The starting design is a helical minibinder of 93 residues that rests two of its helices against the BTB domain of human Kelch repeat and BTB domain-containing protein 12.

Target sequence: IDVVLTAEGEKFPCHRLVLAAFSPYFKAMFTCGLLECNQREVILYDITAESVSVLLNYMYNAALEINN

Starting design: SRREIRRRLRRVLRRIRGLPEEVADVFLELSDRVHREAAEAFVRALERGDMEEGIEELVRHFERYERRDPRQAQLLALQAFLAMGVAVYAAAQ

Predicted complex (target, then binder):
């Protein structure tokens, strides 16, 4: 775990490698300054904690599809 | 209008086989909050059946706004990320 997403005060620990597995465009998002390369916490605005949970769950399962 | 974009997006999302309803709800939430132009471009691409084009449109708007409106850029990145997941599941079938 090398980054924590926070929405509505709830913390969601993540792996950057899982997020980067999807495409060069997503990797560019993490490198373009929105998340600043050294930041370990990213505060998500205008999205509910429930939605973040649903999103991450779906995307982690998608990452498993790629690797296996 | 934004209501029209939301209605069009929900319609196209329902045609995606195997897309959980809760995931579609996240797409709708994100679409309601990104700039109208980006939301329109995304839904228009999906209406043509082209998720890859939809993703490219979101990334293009992300690059346009990343310094000027960081909250907007964040939402665009999240929507593009989720769309990439949908594309992965479609390719796995």
């Amino acid at each position: 775990i090398d980054v924590v997403l926070t929405a509505e005060g709830e913390k969601f620990p993540c792996h950057r490698l899982v997020l980067a597995a999807f495409s060069p465009y997503f990797k560019a998002m993490f490198t373009c300054g929105l998340l600043e390369c050294n930041q370990r916490e990213v505060i998500l605005y205008d999205i509910t904690a429930e939605s973040v949970s649903v999103l991450l769950n779906y995307m982690y399962n998608a990452a498993l599809e790629i690797n296996n | 209008s934004r209501r029209e974009i939301r209605r069009r997006l929900r319609r196209v999302l329902r045609r995606i086989r195997g897309l959980p309803e809760e995931v579609a709800d996240v797409f709708l939430e994100l679409s309601d909050r990104v700039h109208r132009e980006a939301a329109e471009a995304f839904v228009r691409a999906l209406e043509r059946g082209d998720m890859e084009e939809g993703i490219e449109e979101l990334v293009r708007h992300f690059e346009r706004y990343e310094r000027r409106d960081p909250r907007q850029a964040q939402l665009l990145a999240l929507q593009a990320f989720l769309a990439m997941g949908v594309a992965v599941y479609a390719a796995a079938q």

Binder helix 5 runs across a largely hydrophobic surface formed by target F22, F26, L55, Y58 and M59. Helix 2 lies alongside and hydrogen-bonds to target D46, T48 and S51, while helix 4 touches target Y25 and M29. All structures and changes in binding described here come from computational prediction, with no laboratory measurement. Mutated positions always belong to the binder, and each variant is made from, and compared with, the best design so far.

The first variant changes G to A at position 85 in helix 5, where glycine only grazes target F22, Y58, M59 and A62. Predicted binding is essentially unchanged, and the mutation is set aside. Alanine meets the first three of these residues, so there appears to be room for a methyl group.

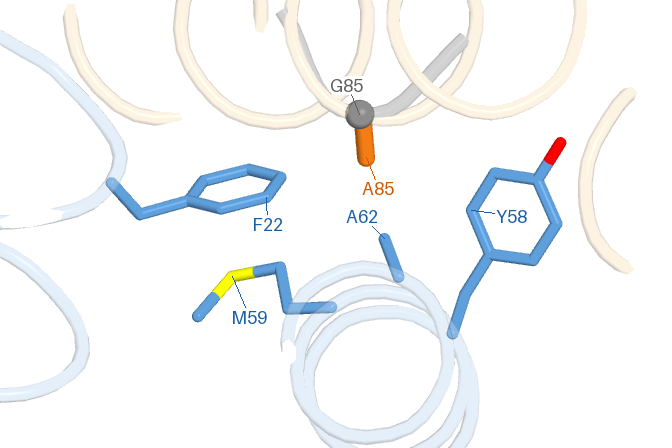
G to A at position 85, with the old residue in gray, the new side chain in orange and target F22, Y58, M59 and A62 in blue. Each close-up shows one of several predicted models, with close polar atoms joined by dashes; the text goes by what most predictions agree on, which may be fewer bonds.

Next, G to A at position 85 is paired with M to R at position 84, where methionine lies against target F22 and F26. The predicted effect is neutral, so the starting design stays. R84 retains only target F22, and A85 meets target F22 and Y58.

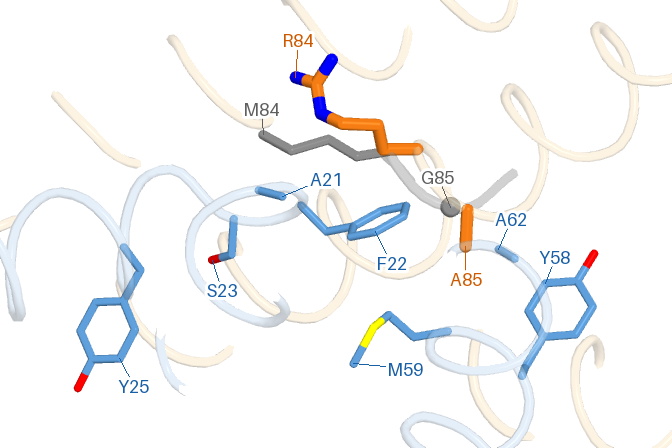
M to R at position 84 and G to A at position 85, near target F22, S23 and Y58.

Another variant combines V to E at position 59, in helix 4, with Y to M at position 89, in helix 5. The valine touches target Y25; the tyrosine contacts target Y58, N61, A62 and E65 and makes two hydrogen bonds to their backbone. The modelled interface improves, and both mutations are carried forward. E59 still touches target Y25, and M89 keeps all four neighbours without the hydrogen bonds. Flexible methionine may settle more easily here, but the two mutations' effects cannot be separated.

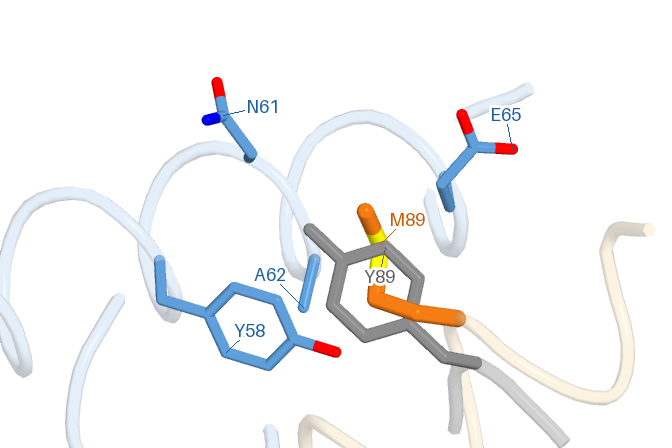
Y to M at position 89, beside target Y58, N61, A62 and E65.

M to Y at position 89 returns the ring to those four neighbours, together with M to H at position 84, where methionine now touches target F22 and S23. No clear change in binding is predicted, and neither mutation is kept. Y89 regains its hydrogen bonds and H84 contacts only target F22, so any benefit of those bonds seems small or offset.

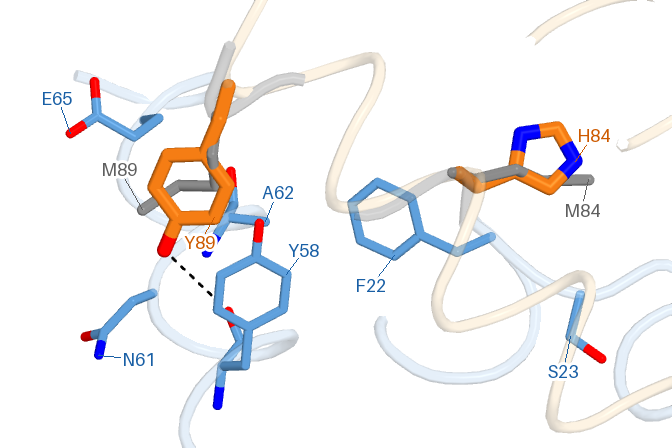
M to H at position 84 and M to Y at position 89, with target F22, Y58 and A62.

F to L at position 81 is then combined with G to A at position 85. The phenylalanine sits among target L19, F22, F26, L55 and M59, while the glycine hardly reaches the target. This variant is predicted to bind more tightly and becomes the best design so far. L81 exchanges target L19 for S23, A85 meets target F22 and Y58, and binder L78 gains target I47 and L55. The smaller leucine may let helix 5 seat better, although it is not tested without the alanine.

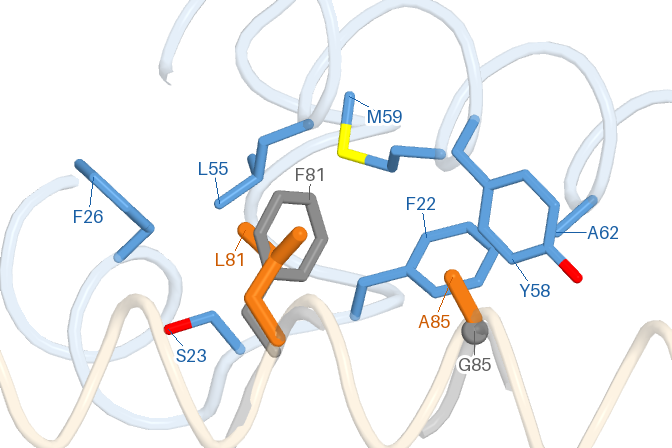
F to L at position 81 and G to A at position 85, among target F22, F26, L55, Y58 and M59.

In helix 2, R to L at position 33 replaces an arginine that lies against target D46 and hydrogen-bonds to its backbone. The predicted loss is large, and arginine stays. The binder can no longer be placed reliably, so its new contacts are unknown. A plausible cause is that the leucine side chain cannot donate a hydrogen bond.

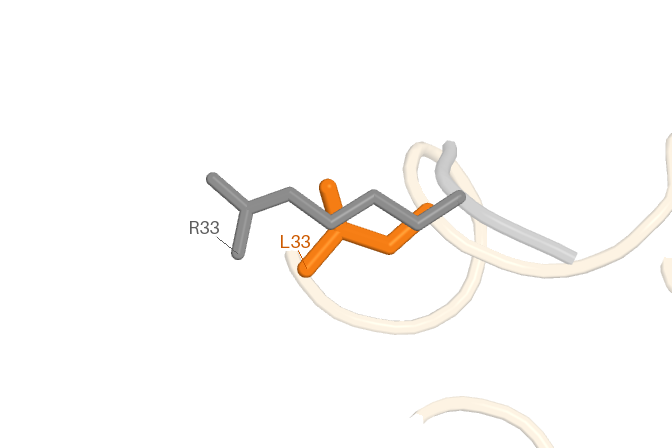
R to L at position 33, with the old binder laid onto the new pose and no target residue close enough to draw.

V to M at position 88 lengthens a helix 5 side chain that touches target A62 and I66. A slight predicted gain follows, and the mutation is adopted. Methionine keeps target I66 and reaches F22 in place of A62, perhaps benefiting from contact with the aromatic ring.

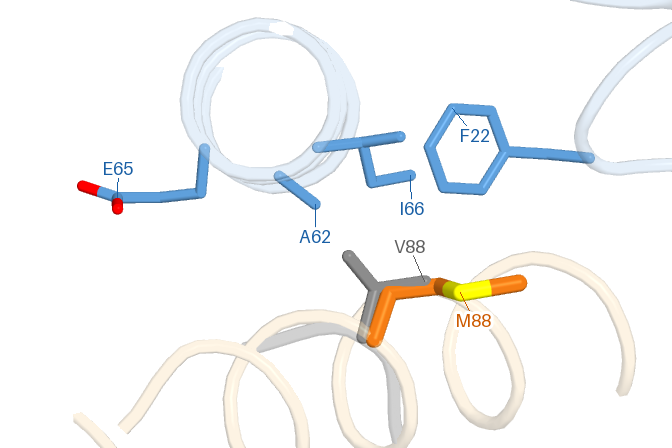
V to M at position 88, near target F22, A62 and I66.

V to F at position 23 and R to V at position 71 alter residues that rest on target Y58 and Y45, respectively. The modelled interface deteriorates sharply, and both are dropped. With no dependable placement of the binder, crowding by phenylalanine cannot be distinguished from loss of the arginine contact.

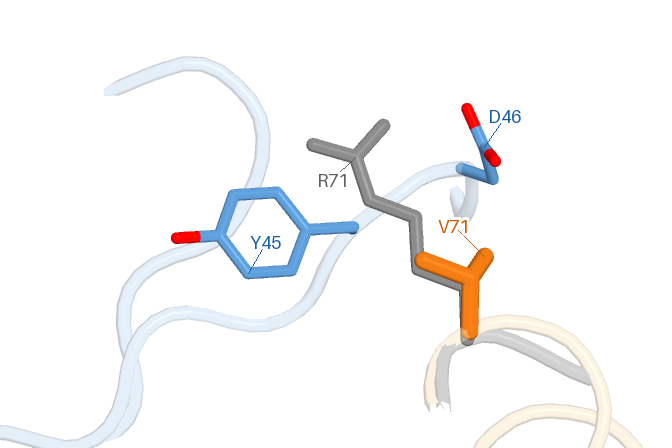
R to V at position 71, with target Y45 and D46.

M to W at position 84 accompanies M to A at position 89. The first methionine touches target F22, and the second target Y58, A62 and E65. The variant is predicted to bind much more weakly and is discarded. W84 contacts target A21 and F22, while A89 scarcely reaches the former partners of methionine. Lost packing, the bulk of tryptophan or both may be responsible.

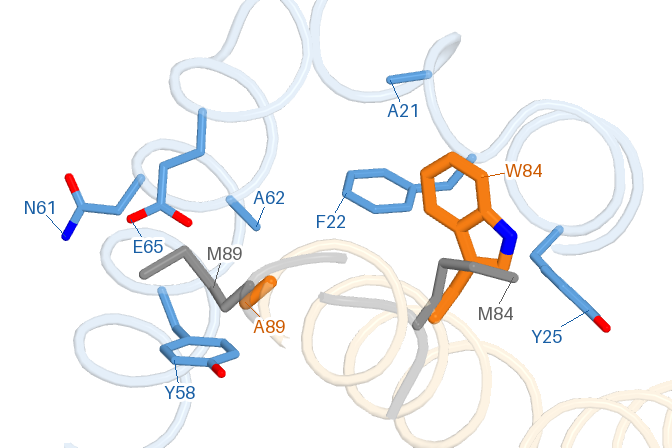
M to W at position 84 and M to A at position 89, with target A21, F22, Y58, A62 and E65.

E to R at position 29 replaces a helix 2 glutamate that hydrogen-bonds to target S51 and the T48 backbone. It comes with M to Y at position 89, beside target Y58, A62 and E65. The predicted effect is strongly negative, so neither is retained. Y89 keeps those neighbours, but R29 bonds only to target S51. Because tyrosine is tolerated in an earlier variant, suspicion falls on arginine, which cannot accept a hydrogen bond from a backbone amide.

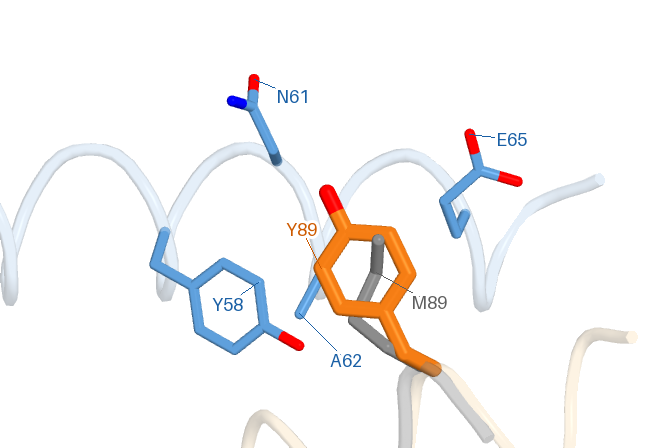
M to Y at position 89, beside target Y58, N61, A62 and E65.

The next pair is E to R at position 22, against target V54, and Q to R at position 74, in helix 5. The glutamine touches target L44 and hydrogen-bonds to target Y25 and the backbone of I43 and Y45. A large predicted loss rules the pair out. R22 still touches target V54, whereas R74 shifts toward target L34 and L35 and keeps only the I43 hydrogen bond. Glutamine's compact amide, both donor and acceptor, probably suits this site better.

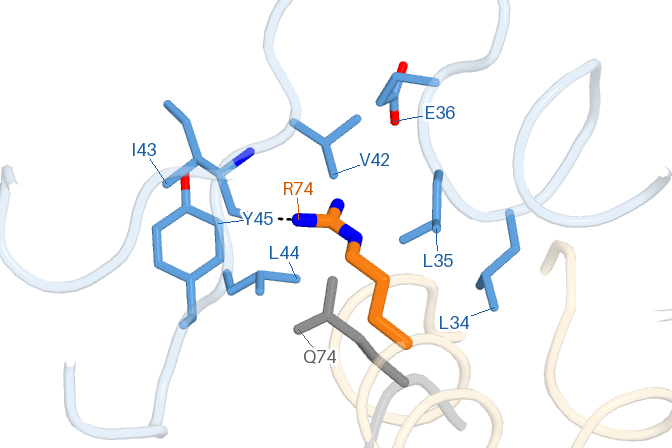
Q to R at position 74, among target L34, L35, I43, L44 and Y45.

On its own, E to Y at position 29 puts a ring where the carboxylate bonds to target T48 and S51. Binding is predicted to be weaker, and glutamate stays. Tyrosine bonds to the backbone of target D46 and T48, but binder R33 loses its hold on D46, suggesting that one interaction displaces another.

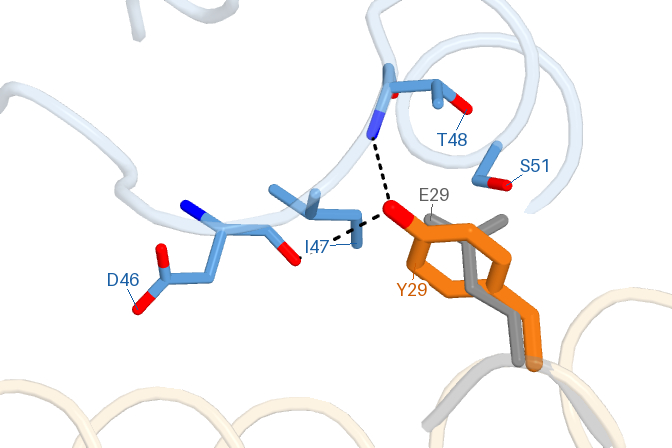
E to Y at position 29, near target D46, I47, T48 and S51.

E to W at position 59 and R to Y at position 71 replace a glutamate that grazes target P24 and an arginine that rests on target Y45. The modelled interface deteriorates greatly, and neither is kept. Y71 preserves the Y45 contact and W59 meets target K27, but binder F62 and A77 leave target Y25, and binder L81 leaves target F22. The new peripheral contacts may come at the expense of central packing.

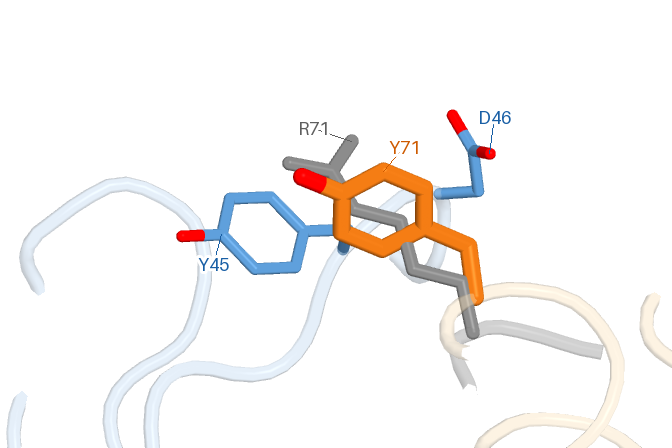
R to Y at position 71, with target Y45 and D46.

E to S at position 29 shortens the partner of target T48 and S51, while M to Y at position 84 changes a neighbour of target F22. Much weaker binding is predicted, so the pair is dropped. Y84 touches target F22 and F26 and bonds to the F22 backbone, but S29 makes no stable contact and binder R33 again loses target D46. Release of this polar attachment is a likely contributor.

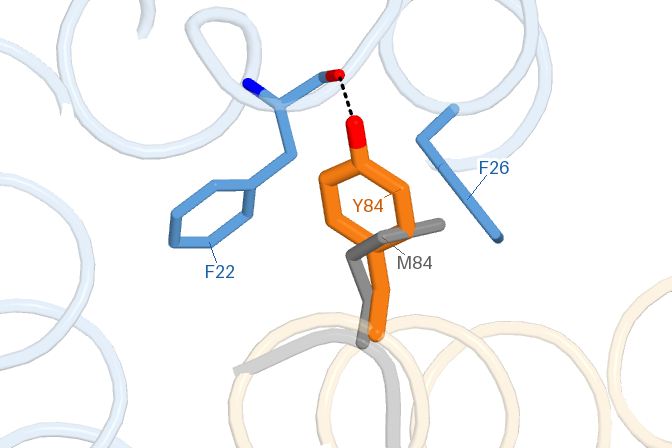
M to Y at position 84, beside target F22 and F26.

L to V at position 81 alters the side chain surrounded by target F22, S23, F26, L55 and M59. The predicted loss is large, and leucine remains. Valine touches the same five residues, although binder L82 loses target Y58, so the contacts explain little. A shorter, beta-branched side chain may fill the site less well and favor the helix less.

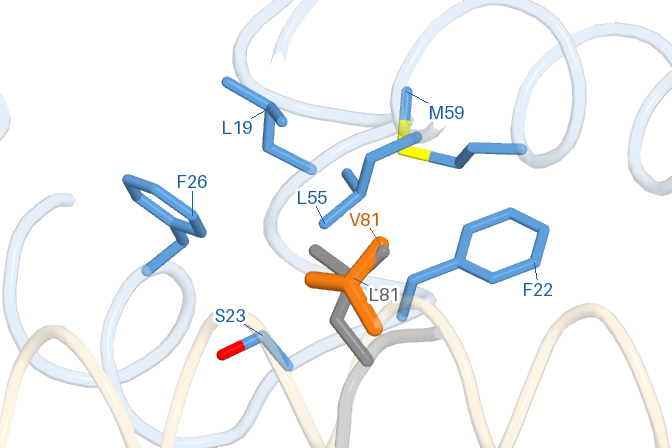
L to V at position 81, among target F22, S23, F26, L55 and M59.

M to R at position 84 is combined with M to V at position 88. Both methionines touch target F22, and the second also touches target I66. The predicted effect is positive, and both mutations are carried forward. R84 spans target F22 and P24, and V88 returns to target A62 and I66. Only R84 distinguishes this variant from the earlier best design with L81 and V88, so the gain points to arginine, which may pack with its stem while leaving its charge exposed. Its neutral showing alongside A85 in the starting design suggests that the benefit depends on context.

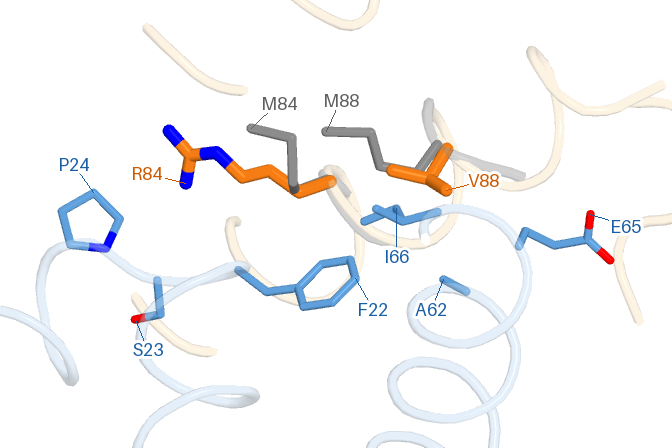
M to R at position 84 and M to V at position 88, with target F22, P24, A62 and I66.

V to W at position 23 enlarges a neighbour of target Y58, and Q to L at position 74 replaces the amide bonded to target Y25, I43 and Y45. This variant is predicted to bind far more weakly and is not kept. L74 touches target Y25, F26 and L44 without hydrogen bonds, and W23 meets target Y58 as binder P20 loses it. Either the missing bonds or the added bulk could account for the result.

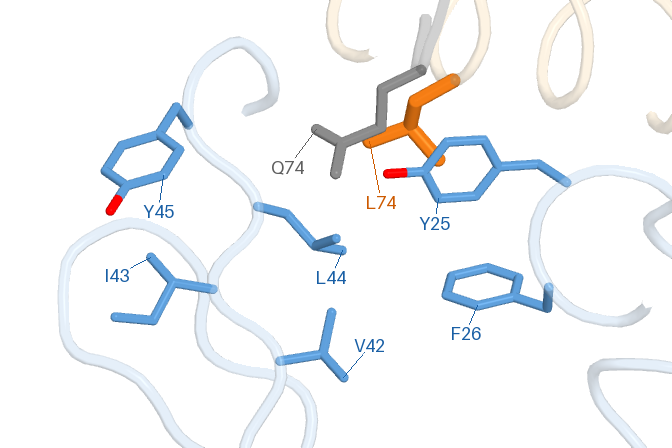
Q to L at position 74, among target Y25, F26, I43, L44 and Y45.

The best design overall differs from the start by E59, L81, R84, A85 and M89. Its interface is modelled with confidence, and its predicted binding is far better than that of the starting design.

Final design: SRREIRRRLRRVLRRIRGLPEEVADVFLELSDRVHREAAEAFVRALERGDMEEGIEELERHFERYERRDPRQAQLLALQALLARAVAVMAAAQ

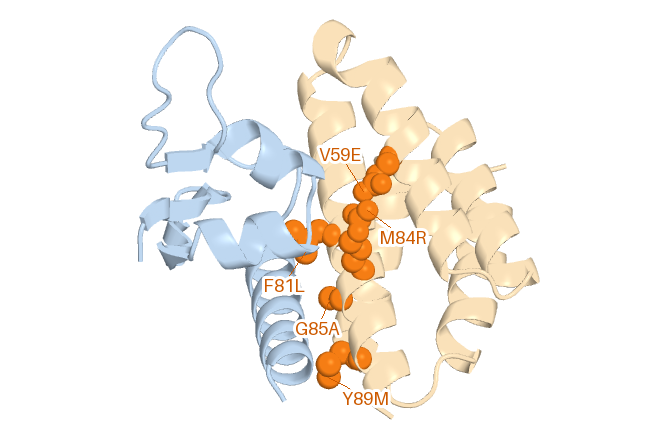
The final complex, with the target in pale blue, the binder in pale orange and the side chains that differ from the start as orange spheres.

Against this target, the predictions favor a helix of moderately sized hydrophobic side chains over target F22, F26, L55, Y58 and M59. Binder position 81 does best with leucine, accompanied by a small alanine at 85. Methionine suits position 89, valine or methionine fits at 88, and arginine is preferred at 84 in this setting. Glutamate at 59 has no steady contact in the final complex, and its own contribution is unresolved.

The predictions also favor polar side chains that hydrogen-bond to the target backbone between I43 and T48: glutamate at binder position 29, arginine at 33 and glutamine at 74. Every variant that replaces one of them is predicted to bind more weakly, as is the one with valine at 81. Large aromatics at 23, 59 or 84, alanine at 89 and replacement of binder E22 or R71 also call for caution, although each appears only alongside another mutation.